# Side-chain chemistry at a nanobody interface with YgiN

A surface where a helix runs beside a β-strand poses a mixed chemical problem: a binder must cover nonpolar side chains without stranding nearby charges and backbone groups away from water. The target, quinol monooxygenase YgiN from Bacillaceae, presents such a site to a 120-residue nanobody.

Target sequence: MNQNVHIFMEYKVKSGKEQLYEQTMVDIAEAMSEYGVINFRWYQAADQPNLYVELFEIPALSHYHTLKEERGSKNHPVFRKLDETIEGGLEKIHCWAFYEKTSELGY

Starting nanobody: EVQLVESGGGLVKPGGSLRLSCAASGFTFSDKATAWFRQAPGKEREFVSAISRKGRTFYADSVKGRFTISRDNAKNSLYLQMNSLRAEDTAVYYCAADRFRGGYFSYDYWGQGTLVTVSS

Here is the predicted structure of the unmutated complex.
């Protein structure tokens, strides 16, 4: 029933790199479509400087593991572009995968 | 004007097969990620399968190995071959396509659906 996995990818963008990061995210969003992603959105934190989060769904946990490996790769022609914009590089992308609980409660 | 029209639904016995079609007009499937979703009565709409712009395919775990998504760019059509159907596959099936907007990705174009009923 509730089969999609909800993914959060969180990181800080380097001070002074925000415009480059935001321009790059156009390309990132397009590339995400090649990994079975559903409803990709990204946000700047309202109350923490330079903090950004990507939120999306993916149909299976195995698809998420593949995507996570690719997002951390400096060899991916698009995802690598974020390495210079993220504080500490791609390895500082913090990832969480969750199942939504409200659909299981039956309310 | 963008239109997606599903067809091929119907009544089928468990273990049977159906092939769903989705014809698109007003845009070209080859430059969109496209997908099938389904909604059973009283349940939320759920992902079934997708095919990316580059032709990569994705399946919900509940249908993997039984359903096959395909796209015919020459006919501007999307298909779902459904084999080994089960009662829990009963749902209205929807064709969907992305609408790329300013750096985010969302399935915003939807057909009206085609009903699949799996019952003995």
């Amino acid at each position: 029933m509730n089969q999609n996995v909800h993914i959060f990818m969180e990181y800080k963008v380097k001070s002074g790199k925000e415009q480059l990061y935001e321009q790059t995210m156009v390309d990132i969003a397009e590339a995400m479509s090649e990994y079975g992603v559903i409803n990709f959105r990204w946000y700047q934190a309202a109350d923490q400087p330079n903090l950004y989060v990507e939120l999306f769904e993916i149909p299976a946990l195995s698809h998420y593991h593949t995507l996570k490996e690719e997002r951390g790769s400096k060899n991916h022609p698009v995802f690598r572009k974020l390495d210079e914009t993220i504080e500490g590089g791609l390895e500082k992308i913090h990832c969480w995968a969750f199942y939504e609980k409200t659909s299981e409660l039956g309310y | 004007e963008v239109q997606l029209v599903e067809s091929g639904g119907g009544l089928v016995k468990p273990g049977g097969s159906l092939r769903l079609s989705c014809a698109a007009s007003g845009f070209t499937f080859s430059d969109k990620a496209t997908a099938w979703f389904r909604q059973a009565p009283g349940k939320e709409r759920e992902f079934v399968s997708a095919i990316s712009r580059k032709g990569r395919t994705f399946y919900a775990d509940s249908v993997k190995g039984r359903f096959t998504i395909s796209r015919d760019n020459a006919k501007n059509s999307l298909y779902l071959q459904m084999n080994s159907l089960r009662a829990e596959d009963t749902a209205v099936y929807y064709c969907a396509a992305d609408r790329f907007r300013g750096g985010y990705f969302s399935y915003d174009y939807w057909g009206q659906g085609t009903l699949v009923t799996v019952s003995s």

All structures and effects on binding are computed, not measured. Residues are numbered sequentially along each chain, not by an antibody scheme, and each trial modifies the best design so far, called the parent sequence.

Initially, the binder's CDR2 loop meets Glu30 and Glu34 on the target helix, while CDR3 spans that helix and the stretch from target Val37 to Trp42.

## p.Gly103Val

Once p.Gly103Val is made, the binder is predicted to grip the target far more tightly than the starting design does. Binder Gly103 offers only a backbone hydrogen bond to target Trp42. Valine exchanges this for packing against target Met25, Val26, Ala29, Phe40 and Trp42, probably filling a hydrophobic space that glycine leaves empty. Binder Arg53 also gains a salt bridge to target Glu34, and binder Phe100 and Phe105 reach target Ser33 and Ala29, respectively. The mutation is carried forward.

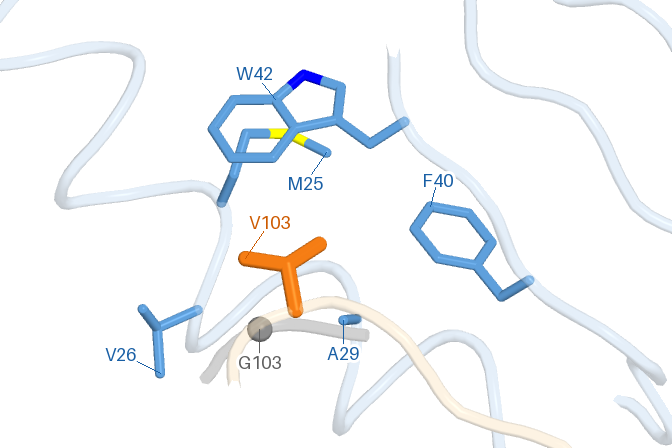
Binder p.Gly103Val, with the old residue gray, the new one orange, and target Met25, Val26, Ala29, Phe40 and Trp42 blue. Each close-up shows one of several predicted models, with close polar atoms joined by dashes; some don't hold up in repeat predictions, and the text doesn't count them.

## p.Phe100Trp and p.Phe105His

If p.Phe100Trp and p.Phe105His are made, the binder is expected to bind far worse. In the parent sequence, Phe100 rests on target Ala29, Glu30 and Ser33, and Phe105 lies against target Ala29, Met32, Ser33, Val37 and Phe40. The variant cannot be placed reliably; either tryptophan's bulk or histidine's polarity could be responsible.

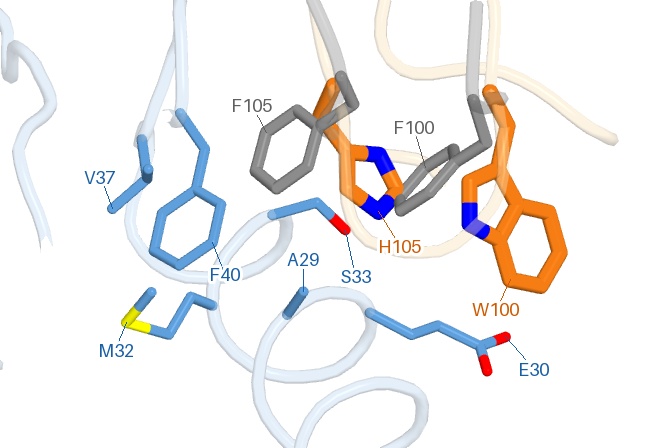
Binder p.Phe100Trp and p.Phe105His near target Ala29, Glu30, Ser33 and Phe40.

## p.Ser52Lys

In the model, p.Ser52Lys seems to hurt binding severely. Binder Ser52 touches and hydrogen-bonds to target Glu34, whereas lysine yields no dependable complex. Although its charge complements glutamate, its long chain may not fit.

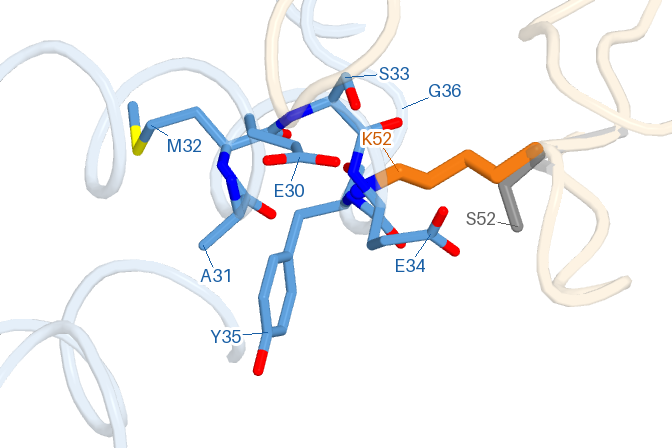
Binder p.Ser52Lys laid onto the earlier pose, near target Ser33, Glu34 and Tyr35.

## p.Tyr104Pro

Were the binder to take on p.Tyr104Pro, the predicted result would be a large loss of binding. Binder Tyr104 contacts target Arg41 and Trp42 and hydrogen-bonds to the latter's backbone. Proline donates no hydrogen bond and constrains the loop, plausible reasons why the variant finds no convincing position.

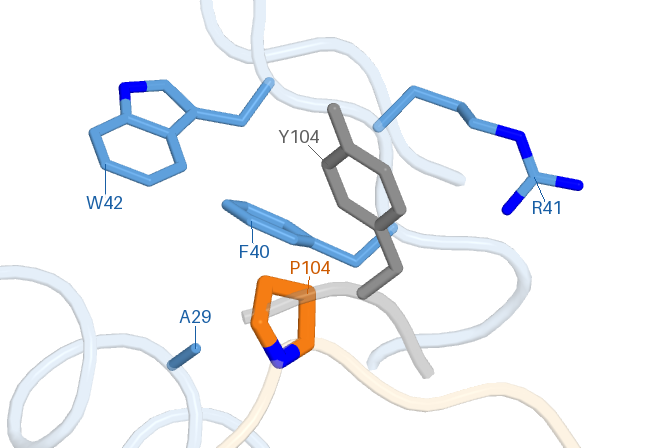
Binder p.Tyr104Pro beside target Phe40, Arg41 and Trp42.

## p.Tyr104Arg

With p.Tyr104Arg, the modelled grip is far looser than that of the parent sequence. Binder Arg104 still touches target Arg41, but this brings like charges together, and the contacts with target Trp42 disappear. Binder Arg53 also loses its salt bridge to target Glu34. Repulsion probably compounds these losses.

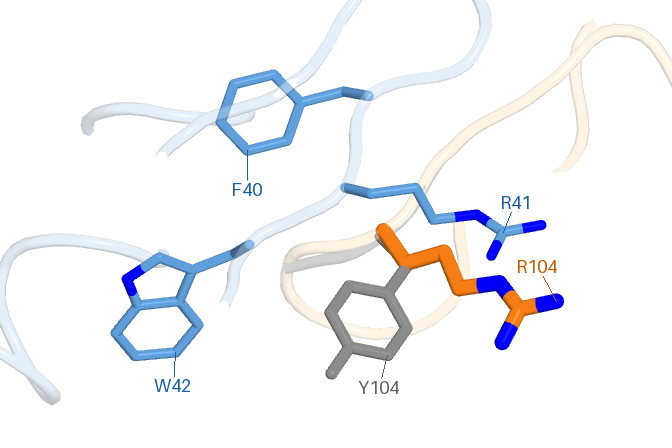
Binder p.Tyr104Arg beside target Phe40, Arg41 and Trp42.

## p.Ser106Gln

If p.Ser106Gln is made, predicted binding is far worse. Binder Ser106 sits against target Asn39, and the longer glutamine may crowd this spot, although the variant's placement is too uncertain to confirm it.

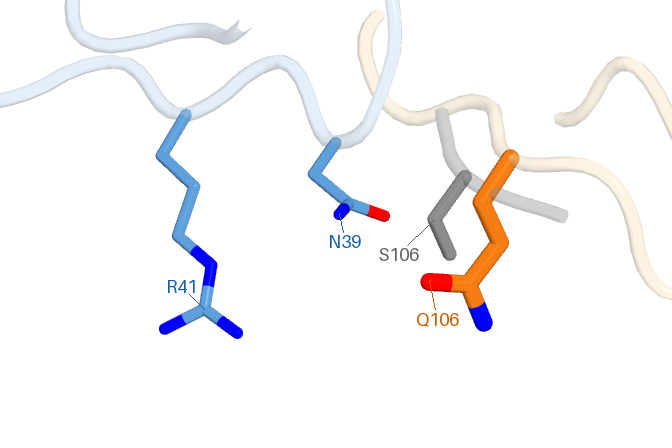
Binder p.Ser106Gln with target Asn39 and Arg41.

## p.Arg53Lys and p.Tyr104Asn

Together, p.Arg53Lys and p.Tyr104Asn seem to help computed binding greatly. Binder Lys53 keeps the salt bridge to target Glu30, while a backbone hydrogen bond replaces the bridge to target Glu34. Binder Asn104 gives up packing on target Trp42 but retains the bond to its backbone and the contact with target Arg41. Binder framework residue Ser62 newly touches target Asn2.

These modest exchanges do not readily explain so large a gain, and neither mutation can be credited alone. Both enter the parent sequence alongside Val103.

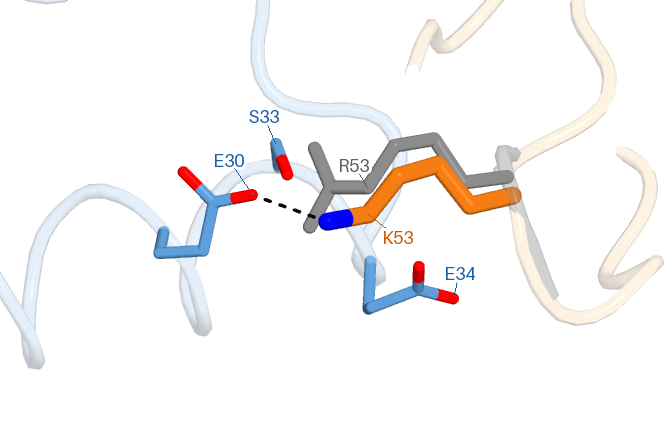
Binder p.Arg53Lys with target Glu30, Ser33 and Glu34.

## p.Phe105Val

Were the binder to adopt p.Phe105Val, a large loss of binding would be expected. The ring of binder Phe105 spans the target's helix and strand, while its backbone pairs with that of target Phe40. Valine gives no trustworthy arrangement, suggesting that hydrophobicity without the ring's reach is insufficient.

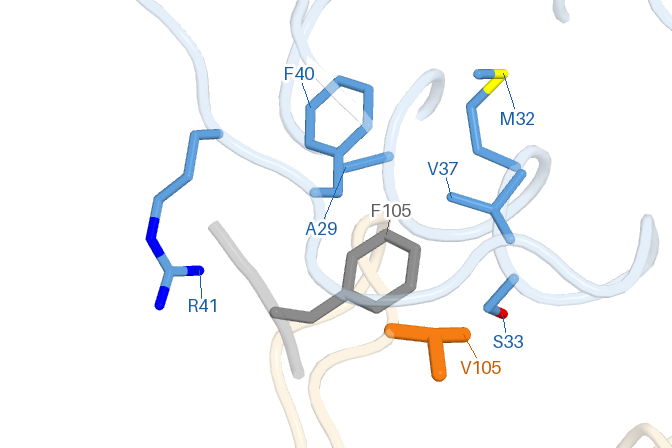
Binder p.Phe105Val laid onto the earlier pose, near target Ala29, Met32, Val37 and Phe40.

## p.Lys54Glu and p.Arg56Gly

Once p.Lys54Glu and p.Arg56Gly are made, the binder is predicted to hold the target far more loosely. Binder Lys54 and Arg56 both hydrogen-bond with target Glu34, and the arginine also leans on target Tyr35. The variant has no well-defined pose. Removing positive charge and adding a carboxylate beside an acidic helix is plausibly unfavorable, though glycine may also loosen the loop.

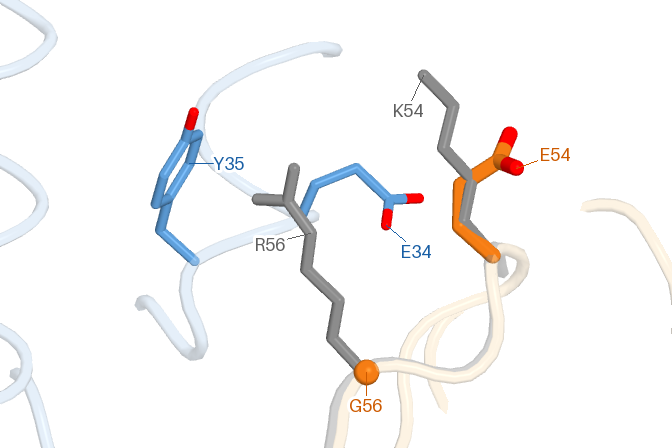
Binder p.Lys54Glu and p.Arg56Gly laid onto the earlier pose, near target Glu34 and Tyr35.

## p.Ser52Tyr and p.Val103Thr

If p.Ser52Tyr and p.Val103Thr are introduced, computed binding is much worse. No reliable complex emerges. Tyrosine may crowd the approach to target Glu34, while threonine, though shaped like valine, brings a hydroxyl to the nonpolar patch around target Val26 and Phe40. Their effects cannot be separated.

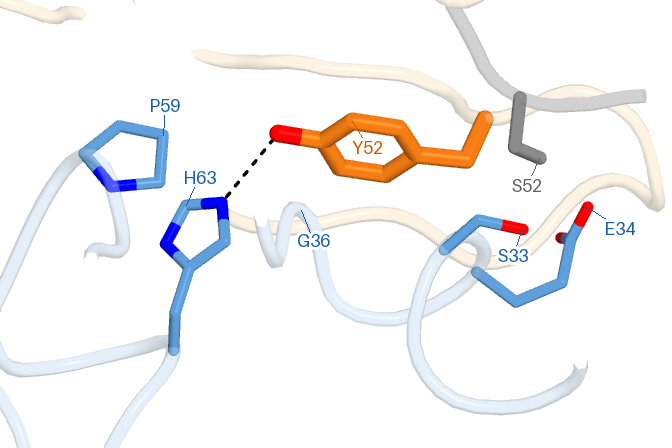
Binder p.Ser52Tyr near target Ser33, Glu34, Gly36 and His63.

## p.Ser52His

By prediction, p.Ser52His seems to hurt binding. Binder His52 still touches target Glu34 but hydrogen-bonds to target Ser33 instead. Binder Lys53 and Lys54 lose their backbone bonds to target Glu34, although Lys54 gains a salt bridge to it, and binder Phe100 leaves target Ser33. The larger ring apparently disturbs a network that serine accommodates.

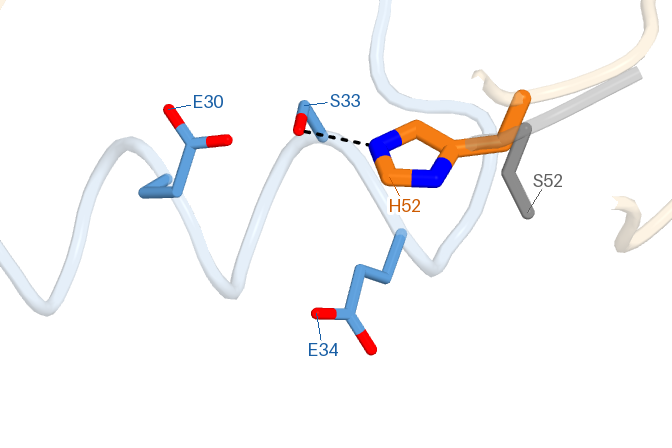
Binder p.Ser52His with target Glu30, Ser33 and Glu34.

## p.Asn104Tyr and p.Phe105Val

Were the binder to acquire p.Asn104Tyr and p.Phe105Val, modelled binding would fall sharply. The variant's position is unresolved, as with p.Phe105Val alone. Restoring the tyrosine that earlier touched target Arg41 and Trp42 evidently does not compensate for removing the neighboring ring.

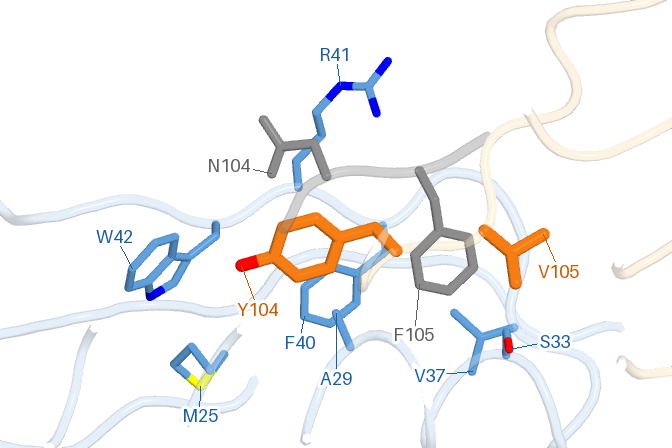
Binder p.Asn104Tyr and p.Phe105Val laid onto the earlier pose, near target Val37, Phe40, Arg41 and Trp42.

## p.Ser52Tyr and p.Phe105Leu

Once p.Ser52Tyr and p.Phe105Leu are made, the expected grip is far weaker than that of the parent sequence. The nanobody shifts: its Tyr52 hydrogen-bonds to target His63, and its Leu105 touches target Gly36 and Ile38, pairing with the backbone of target Val37 instead of Phe40. Binder Arg56 gains a salt bridge to target Glu70, but binder Lys53 loses its bridge to target Glu30. The new contacts appear to be poor substitutes.

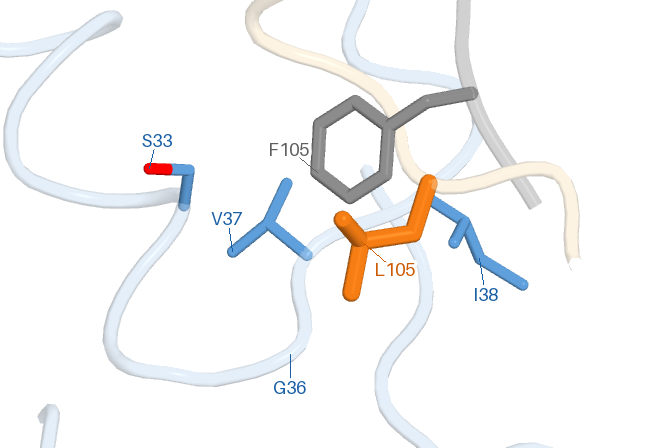
Binder p.Phe105Leu, with the old binder laid onto the new pose, near target Ser33, Gly36, Val37 and Ile38.

## p.Val103Tyr and p.Phe105Trp

If p.Val103Tyr and p.Phe105Trp are made, the binder is predicted to bind far worse. Binder Tyr103 bonds to the backbone of target Glu22 but loses target Ala29 and Phe40. Binder Trp105 keeps the pairing with target Phe40 and adds hydrogen bonds, yet no longer packs against target Ala29 or Met32. Close nonpolar fit may matter more here than extra polar bonds.

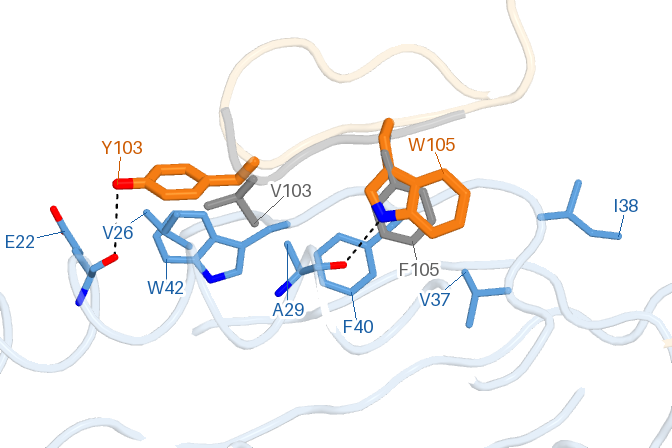
Binder p.Val103Tyr and p.Phe105Trp near target Glu22, Ala29, Phe40 and Trp42.

## p.Asn104Tyr and p.Ser106Asn

The pair p.Asn104Tyr and p.Ser106Asn seems to hurt computed binding badly. The parent residues meet target Arg41 and Asn39, respectively, but the variant gives no credible geometry for comparison. Enlarging binder Ser106 may again be costly, though the tyrosine could also contribute.

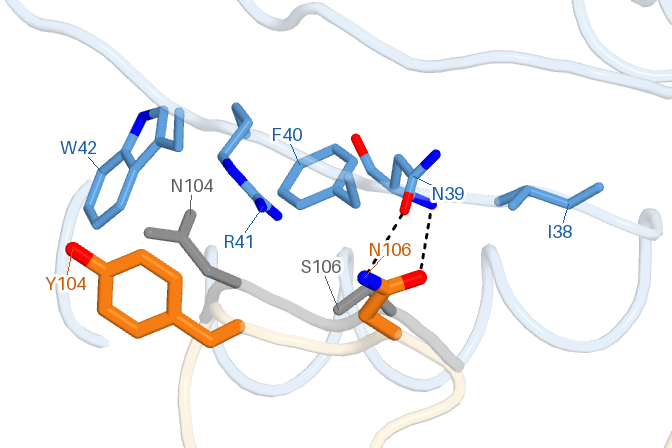
Binder p.Asn104Tyr and p.Ser106Asn along target Asn39, Arg41 and Trp42.

## p.Phe100Arg and p.Phe105Leu

Were the binder to take on p.Phe100Arg and p.Phe105Leu, the prediction would be a large loss of binding. Binder Arg100 forms a salt bridge with target Glu30, and binder Leu105 stays paired with target Phe40, but both rings' packing against the helix is gone. Binder Lys53 also loses its backbone bond to target Glu34. An added charge pair apparently cannot repay these losses.

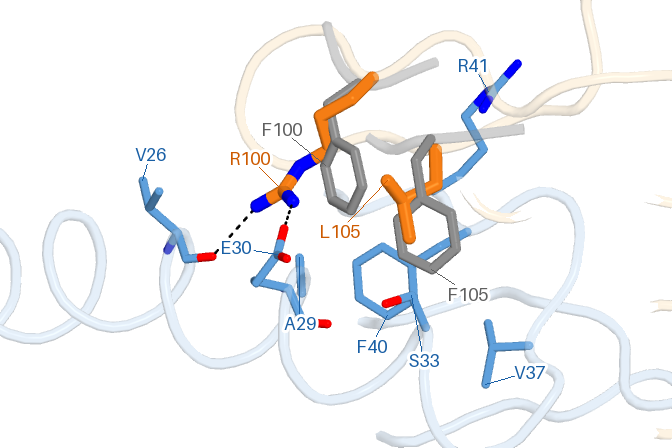
Binder p.Phe100Arg and p.Phe105Leu near target Ala29, Glu30, Ser33 and Phe40.

## The design with p.Gly103Val, p.Arg53Lys and p.Tyr104Asn

The best design overall has a confidently modelled interface and is predicted to bind far better than the starting nanobody.

Final sequence: EVQLVESGGGLVKPGGSLRLSCAASGFTFSDKATAWFRQAPGKEREFVSAISKKGRTFYADSVKGRFTISRDNAKNSLYLQMNSLRAEDTAVYYCAADRFRGVNFSYDYWGQGTLVTVSS

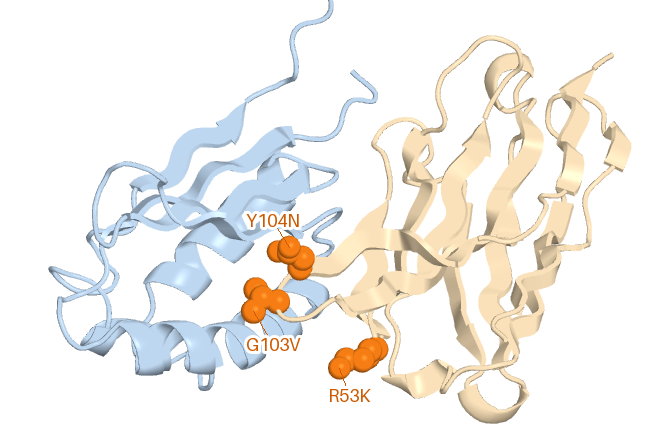
The final complex, with the target pale blue, the binder pale orange, and side chains that differ from the start as orange spheres.

In the binder's CDR3, the predictions favor a compact hydrophobe at 103, facing the patch around target Val26 and Trp42, and phenylalanine at 105, backbone-paired with target Phe40. Binder position 104 suits a neutral side chain that can hydrogen-bond to the target backbone, and 106 a small one. Binder Phe100 covers the helix, though it is never varied alone.

In CDR2, they favor a small hydrogen-bonding residue at 52, facing target Glu34, and basic residues at 53, 54 and 56, the last two tested only together. Binder Phe47, Phe58 and Tyr107 supply further, untested packing. The predictions argue against bulk at binder positions 52 and 106, proline or positive charge at 104, and trading close nonpolar packing for additional hydrogen bonds or salt bridges.